Interviewer: How does a small protein hold on to a mostly greasy, helical patch with charged residues and exposed backbone scattered through it? That is the problem this site on phage tail protein E poses.

The target is: MTTPAQDQAVTAEVKTNPHTIVLDEPIKRGEQVIDRITLRKPKAGELRGIALSDLLKLDVLAVMKVLPRISLPSISEAEARSMDPADLVQVGVQISDFLLQRSLKVELSPDA

The starting 70-residue minibinder is: SEEEEEEEALRIFRRYYERAKEIYEKNPNSERKAKLYKIMSFIFQLYKLDPENRKVYAKIFEKYLEELLQ

Designer: It has to cover nonpolar surface without stranding polar groups away from water. The starting design approaches with its second and third helices and the loop between them. All structures and binding outcomes here are computed predictions, not measurements.

Interviewer: If Ile39Gln + Phe42Ile + Tyr57Gln were made in the binder, would binding suffer?

Designer: Yes, predicted binding suffers badly. On helix 2, Phe42 nestles against target Leu58, Val60, Val63 and Gly92, while Ile39 covers target Val93. On helix 3, Tyr57 rests on target Pro85. The variant has no reliable pose, plausibly because it shrinks one hydrophobic contact and makes two others polar.

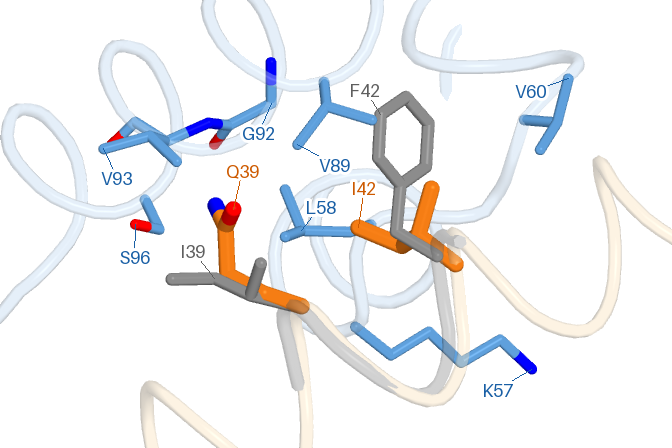
Phe42Ile + Ile39Gln on the earlier pose, with old side chains gray, new ones orange and target residues, including Leu58, Val60 and Val93, blue. Throughout, dashed lines are the polar contacts of just the one model drawn; the discussion ignores those that don't recur across predictions.

Interviewer: How does Phe42Trp + Asn53Ile + Tyr64Arg stack up against the running best?

Designer: Far behind in predicted binding, with no dependable placement. Tryptophan may be too bulky for the space Phe42 fills. But the loop's Asn53 also touches target Pro85, and Tyr64 on helix 3 grazes target Val89, Gln90 and Val93, so the blame cannot be assigned.

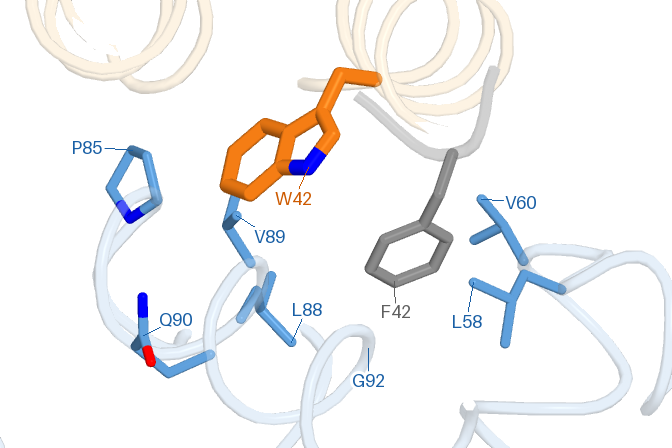
Phe42Trp on the earlier pose, near target Leu58, Val60 and Gly92.

Interviewer: After Lys35Leu + Phe42His + Leu49Tyr, does binding go down?

Designer: Yes, it is predicted to fall steeply, and the pose becomes uncertain. All three sit on helix 2. Leucine cannot reproduce Lys35's salt bridge to target Asp97, histidine brings polarity into a greasy hollow, and tyrosine may crowd target Val60, where Leu49 rests.

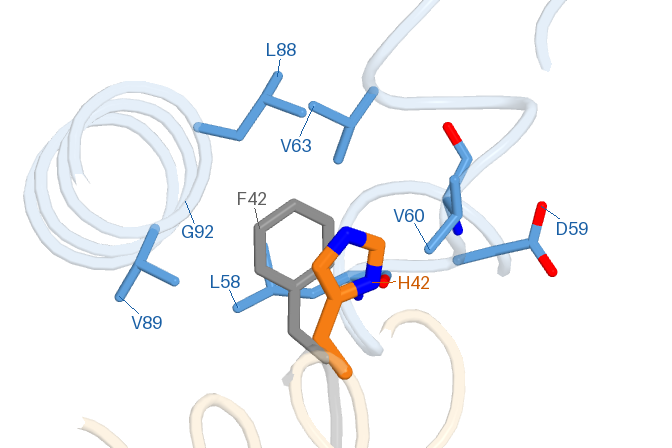
Phe42His on the earlier pose, near target Leu58, Val60 and Val63.

Interviewer: Evaluate Phe42Asp + Ile43Trp + Tyr57Gly against the running best.

Designer: It is expected to underperform by a wide margin. No convincing complex emerges. Burying aspartate among hydrocarbons is generally costly, tryptophan may overfill Ile43's place against target Val89, and glycine removes the ring lying on target Pro85.

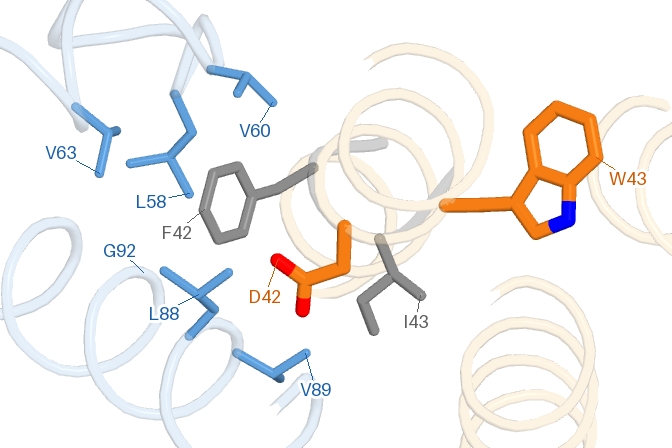
Phe42Asp + Ile43Trp on the earlier pose, near target Val60, Leu88 and Val89.

Interviewer: Any binding benefit from Glu31Lys + Ala34Leu + Lys38Asn + Val56Ser?

Designer: Yes, a predicted benefit, and all four carry forward. Two previously idle helix 2 positions engage: Lys31 reaches target Leu104, and Leu34 meets target Leu100. Where Lys38 only brushes the surface, Asn38 hydrogen-bonds to the target's Leu56 backbone and lies against its Leu58. On helix 3, Ser56 keeps the contact with target Pro85, and binder Ile60 joins it. The broader footprint probably helps, though no mutation can take sole credit.

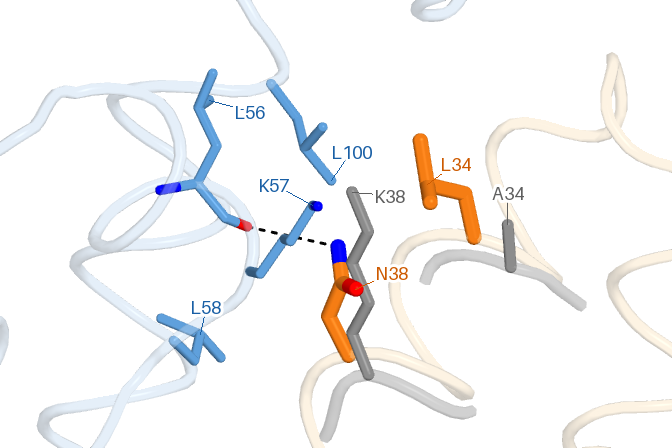
Lys38Asn + Ala34Leu beside target Leu56, Leu58 and Leu100.

Interviewer: Would binding suffer with Ile39Leu + Gln45Phe + Leu46His + Leu49Tyr?

Designer: Yes, severely in the prediction, which settles on no clear pose. Gln45 on helix 2 hydrogen-bonds to the backbone of target Leu58 and Val60, something a phenylalanine side chain cannot do. Leu46 sits against target Val60 and Leu88, where histidine is probably too polar.

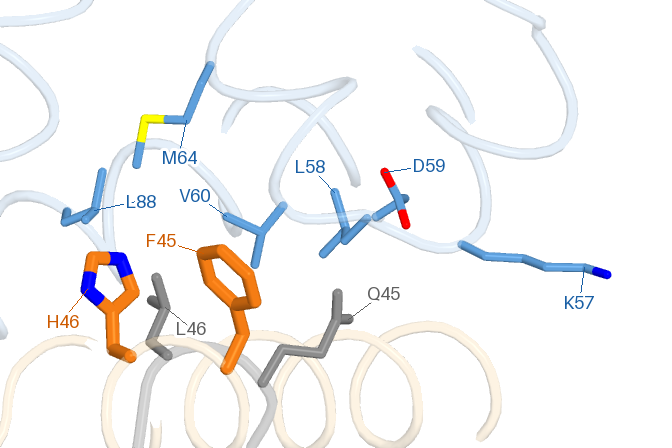
Gln45Phe + Leu46His on the earlier pose, near target Leu58, Val60 and Leu88.

Interviewer: Where does Glu6Asp + Tyr24Ala + Leu49Glu stand against the running best?

Designer: Ahead on predicted binding, so all three are kept. Positions 6 and 24, on helix 1, make no lasting target contact before or after. Glu49 only skims target Val60, which Leu49 covers more fully. These contacts don't explain the gain.

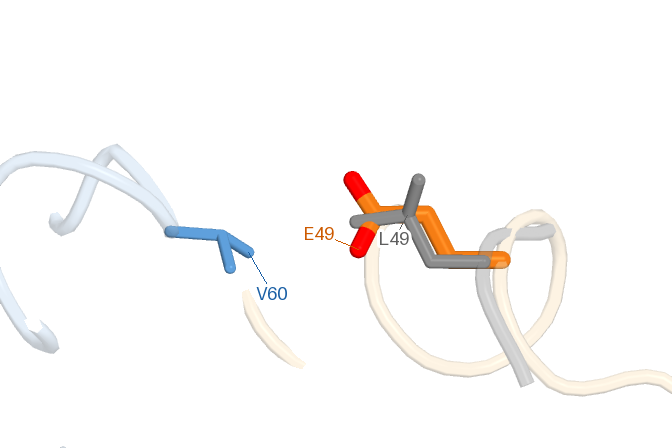
Leu49Glu beside target Val60.

Interviewer: Does binding drop after Asn38Met + Ile39Val + Leu46Phe?

Designer: Yes, modelled binding drops sharply, leaving no trustworthy pose. Methionine cannot replace Asn38's hydrogen bond to target Leu56. Valine offers target Val93 less surface, and phenylalanine may be too large between target Val60 and Leu88. Keeping a position hydrophobic need not preserve its fit.

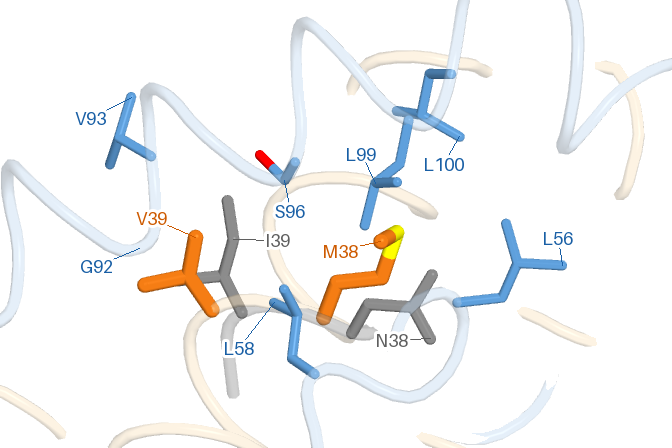
Asn38Met + Ile39Val near target Leu56, Leu58 and Val93.

Interviewer: Assess the effect of Lys35Tyr + Ile39Val + Ile43Met.

Designer: It is predicted to fall far short of the running best, and its placement is unresolved. Tyrosine removes the charge paired with target Asp97, while the isoleucines covering target Val93 and Val89 give way to different shapes. Either kind of change could be responsible.

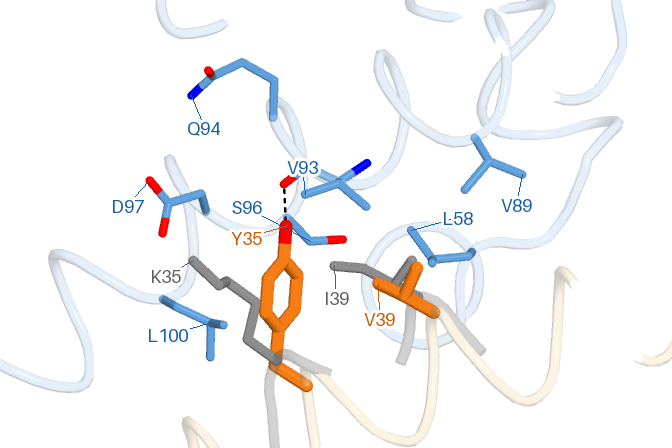
Lys35Tyr + Ile39Val near target Val93, Asp97 and Leu100.

Interviewer: Anything to gain from Ser30Ile + Leu34Trp + Lys35Ser?

Designer: Nothing, it's a large predicted liability. Loop position 30 has no stable target contact either way. Leu34 touches target Leu100 and Leu108, whereas tryptophan holds neither. Ser35 hydrogen-bonds to target Ser96 but gives up lysine's contacts with target Asp97 and Leu100. The new bond apparently cannot repay those losses.

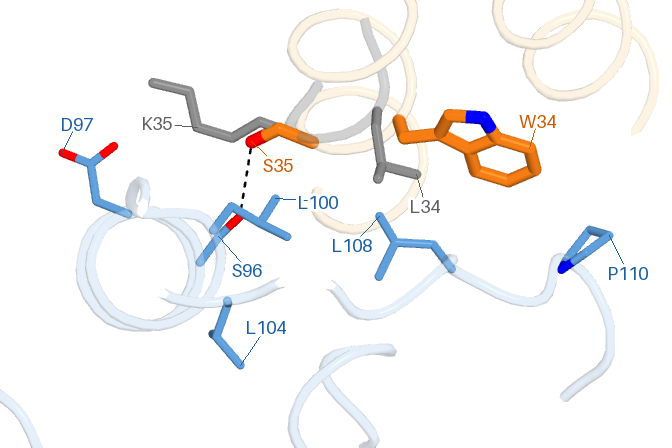
Lys35Ser + Leu34Trp near target Ser96, Asp97, Leu100 and Leu108.

Interviewer: Compared with the running best, does Glu2Lys + Ala58Phe + Glu62Leu improve binding?

Designer: Yes, predicted binding improves, and this becomes the running best. Position 2 on helix 1 and positions 58 and 62 on helix 3 have no persistent target contact in either version. An effect on the binder's own packing or charge is conceivable, but the contacts offer no explanation.

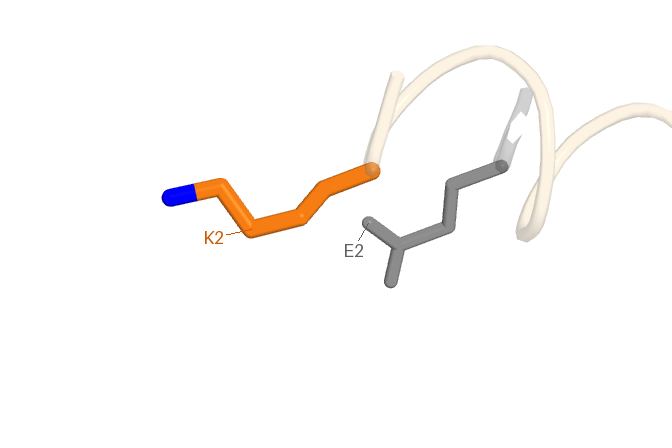
Glu2Lys, with no target residue near enough to draw.

Interviewer: If Ala9Gln + Asn29Gly + Lys63Ala were made, would binding suffer?

Designer: No, it is expected to hold about steady, and the mutations are not kept. They lie on helix 1, a loop and helix 3 respectively, and neither the old nor the new residues consistently touch the target.

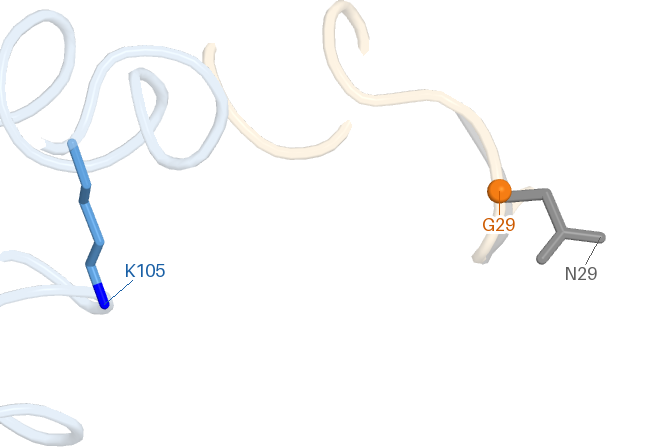
Asn29Gly near target Lys105.

Interviewer: How does Asn38Trp + Ile39Gln + Leu46Ile + Ser56Met compare with the running best?

Designer: Far behind in computed binding, without a credible pose. Tryptophan probably cannot mimic Asn38's bond to the target backbone, and glutamine puts an amide against target Val93. The other mutations reshape side chains facing target Val60, Leu88 and Pro85, and may contribute too.

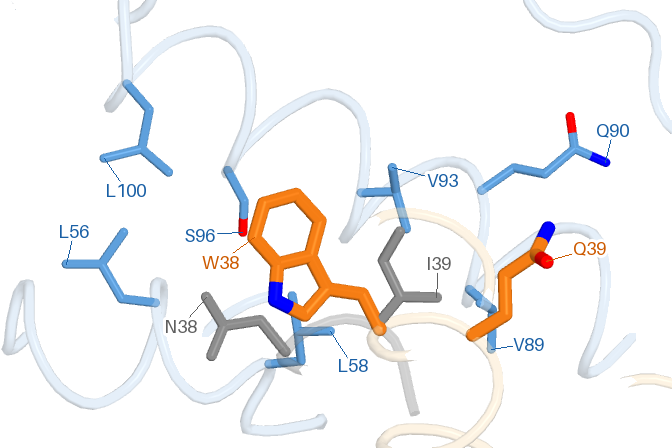
Asn38Trp + Ile39Gln near target Leu56, Leu58 and Val93.

Interviewer: With Asn38Lys + Ile43Asn + Tyr57Arg, does binding go down?

Designer: Yes, predicted binding goes far down, and the docking is uncertain. Restoring lysine presumably forfeits the bond to target Leu56. In the running best, Ile43 and Tyr57 both cover target Val89, with Tyr57 also on target Pro85. An amide and a charge likely suit that nonpolar surface poorly.

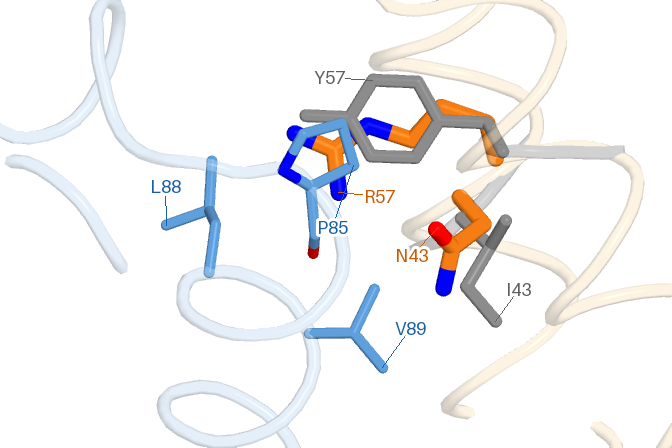
Tyr57Arg + Ile43Asn on the earlier pose, near target Pro85, Leu88 and Val89.

Interviewer: Weigh Lys35Ser + Phe42Leu + Gln45Asn + Asn53Tyr against the running best.

Designer: It is expected to bind far worse, with no well-defined complex. Serine drops the charge facing target Asp97, leucine fills less space than Phe42, and asparagine may not reach the target backbone as Gln45 does. Tyrosine also adds bulk beside target Pro85.

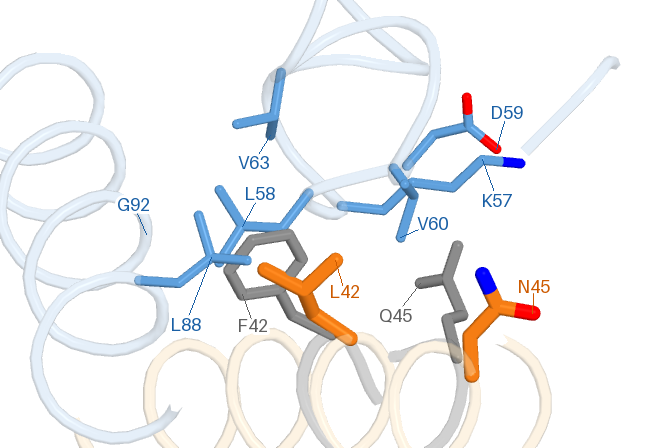
Phe42Leu + Gln45Asn on the earlier pose, near target Leu58, Val60 and Val63.

Interviewer: Any benefit from Lys35Asn + Ile60Trp + Tyr64Phe?

Designer: None, predicted binding is much worse. Asn35 still touches target Leu100 but loses the salt bridge. Ile60 fits against target Pro85, Ala86 and Val89, whereas tryptophan merely grazes target Ala86 and Gln90. Position 64 moves from target Val89 to Val93. The pose shifts, perhaps to accommodate tryptophan, and two more contacts present in the running best disappear: Phe42 against target Leu88, and a salt bridge from Glu49 to target Arg81.

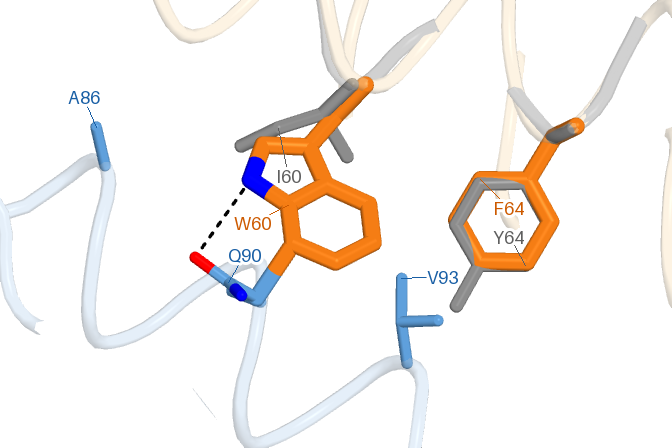
Ile60Trp + Tyr64Phe near target Ala86, Gln90 and Val93, with the old binder laid onto the new pose.

Interviewer: Does the Arg11Lys + Arg14Glu + Glu22Arg + Asn38Leu version bind better than the running best?

Designer: No, predicted binding is about on a par, so the running best stays. The first three, on helix 1, make no regular target contact. Leu38 trades asparagine's contacts with target Leu56 and Leu58 for packing against target Lys57 and Leu100, which may offset the lost hydrogen bond.

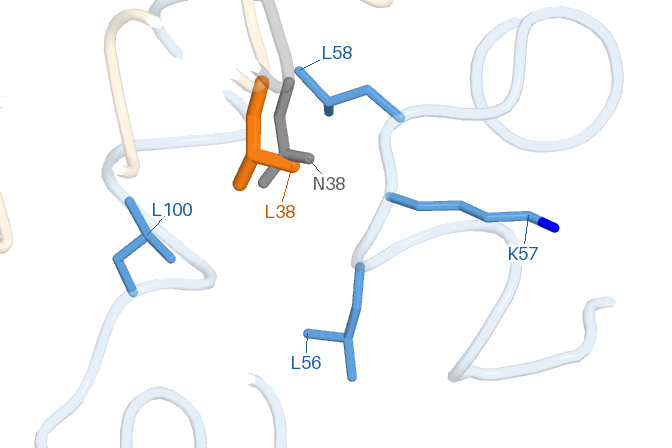
Asn38Leu beside target Leu56, Lys57, Leu58 and Leu100.

Interviewer: Would Glu8Arg + Ala9Gln + Asn38Leu hurt binding?

Designer: No, modelled binding stays roughly level, and the variant is not adopted. The two helix 1 positions remain outside the interface, and Leu38 leans on target Lys57. This again suggests that Asn38's hydrogen bond is replaceable, so its loss alone probably doesn't explain the poor variants carrying methionine, tryptophan or lysine there.

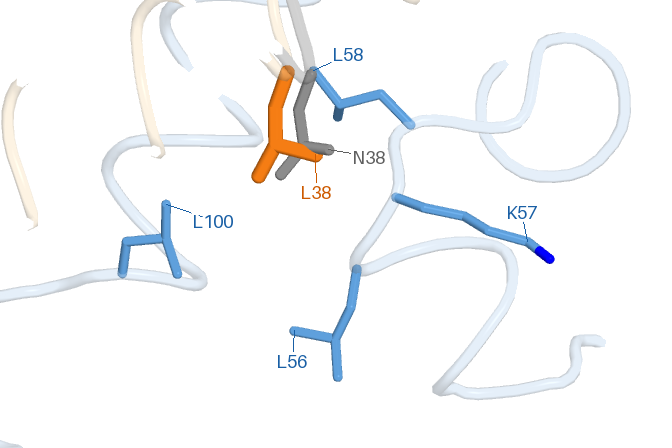
Asn38Leu with target Leu56, Lys57, Leu58 and Leu100.

Interviewer: Which design comes out best overall?

Designer: The one combining Glu31Lys + Ala34Leu + Lys38Asn + Val56Ser, Glu6Asp + Tyr24Ala + Leu49Glu, and Glu2Lys + Ala58Phe + Glu62Leu. It is predicted to bind far better than the start, with a confidently modelled interface.

Its sequence is: SKEEEDEEALRIFRRYYERAKEIAEKNPNSKRKLKLYNIMSFIFQLYKEDPENRKSYFKIFLKYLEELLQ

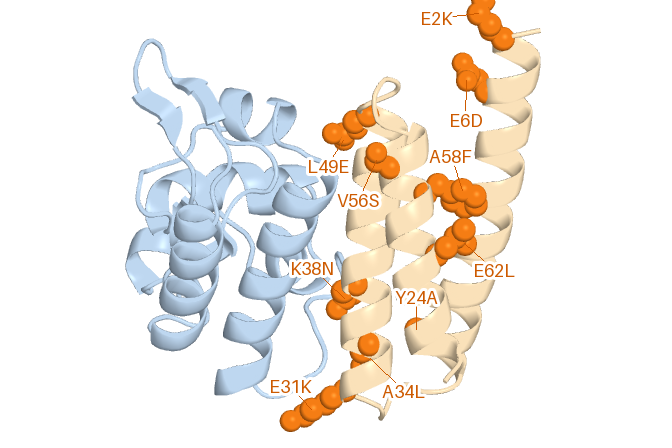
The final complex, with the target pale blue, the binder pale orange and side chains that differ from the start as orange spheres.

Interviewer: What does this target want from a binder?

Designer: The predictions favor a closely fitted hydrophobic stripe on helix 2. Phe42 sits among target Leu58, Val60, Val63, Leu88 and Gly92, flanked by the binder's aliphatic Ile39, Ile43 and Leu46. Binder Asn53, Ser56, Tyr57, Ile60 and Tyr64 cover the target's Pro85 to Val89 stretch, with the small polar residues at the proline and the larger ones reaching the valine.

Around that core, they favor matched polar groups: Lys35 with target Asp97, Glu49 with target Arg81, and the amides of Gln45 and Asn38 with the target backbone, although leucine seems tolerated at 38. The contacts first gained by Lys31 and Leu34 are less certain, as they don't persist in the final model.

The predictions argue against putting polarity into the stripe, resizing its side chains, crowding position 60 or removing the charge at 35. Every variant altering Lys35, Ile39, Phe42, Ile43 or Leu46 fares far worse, though always alongside other mutations. The predicted gains all leave those residues intact and change the rim or positions away from the target.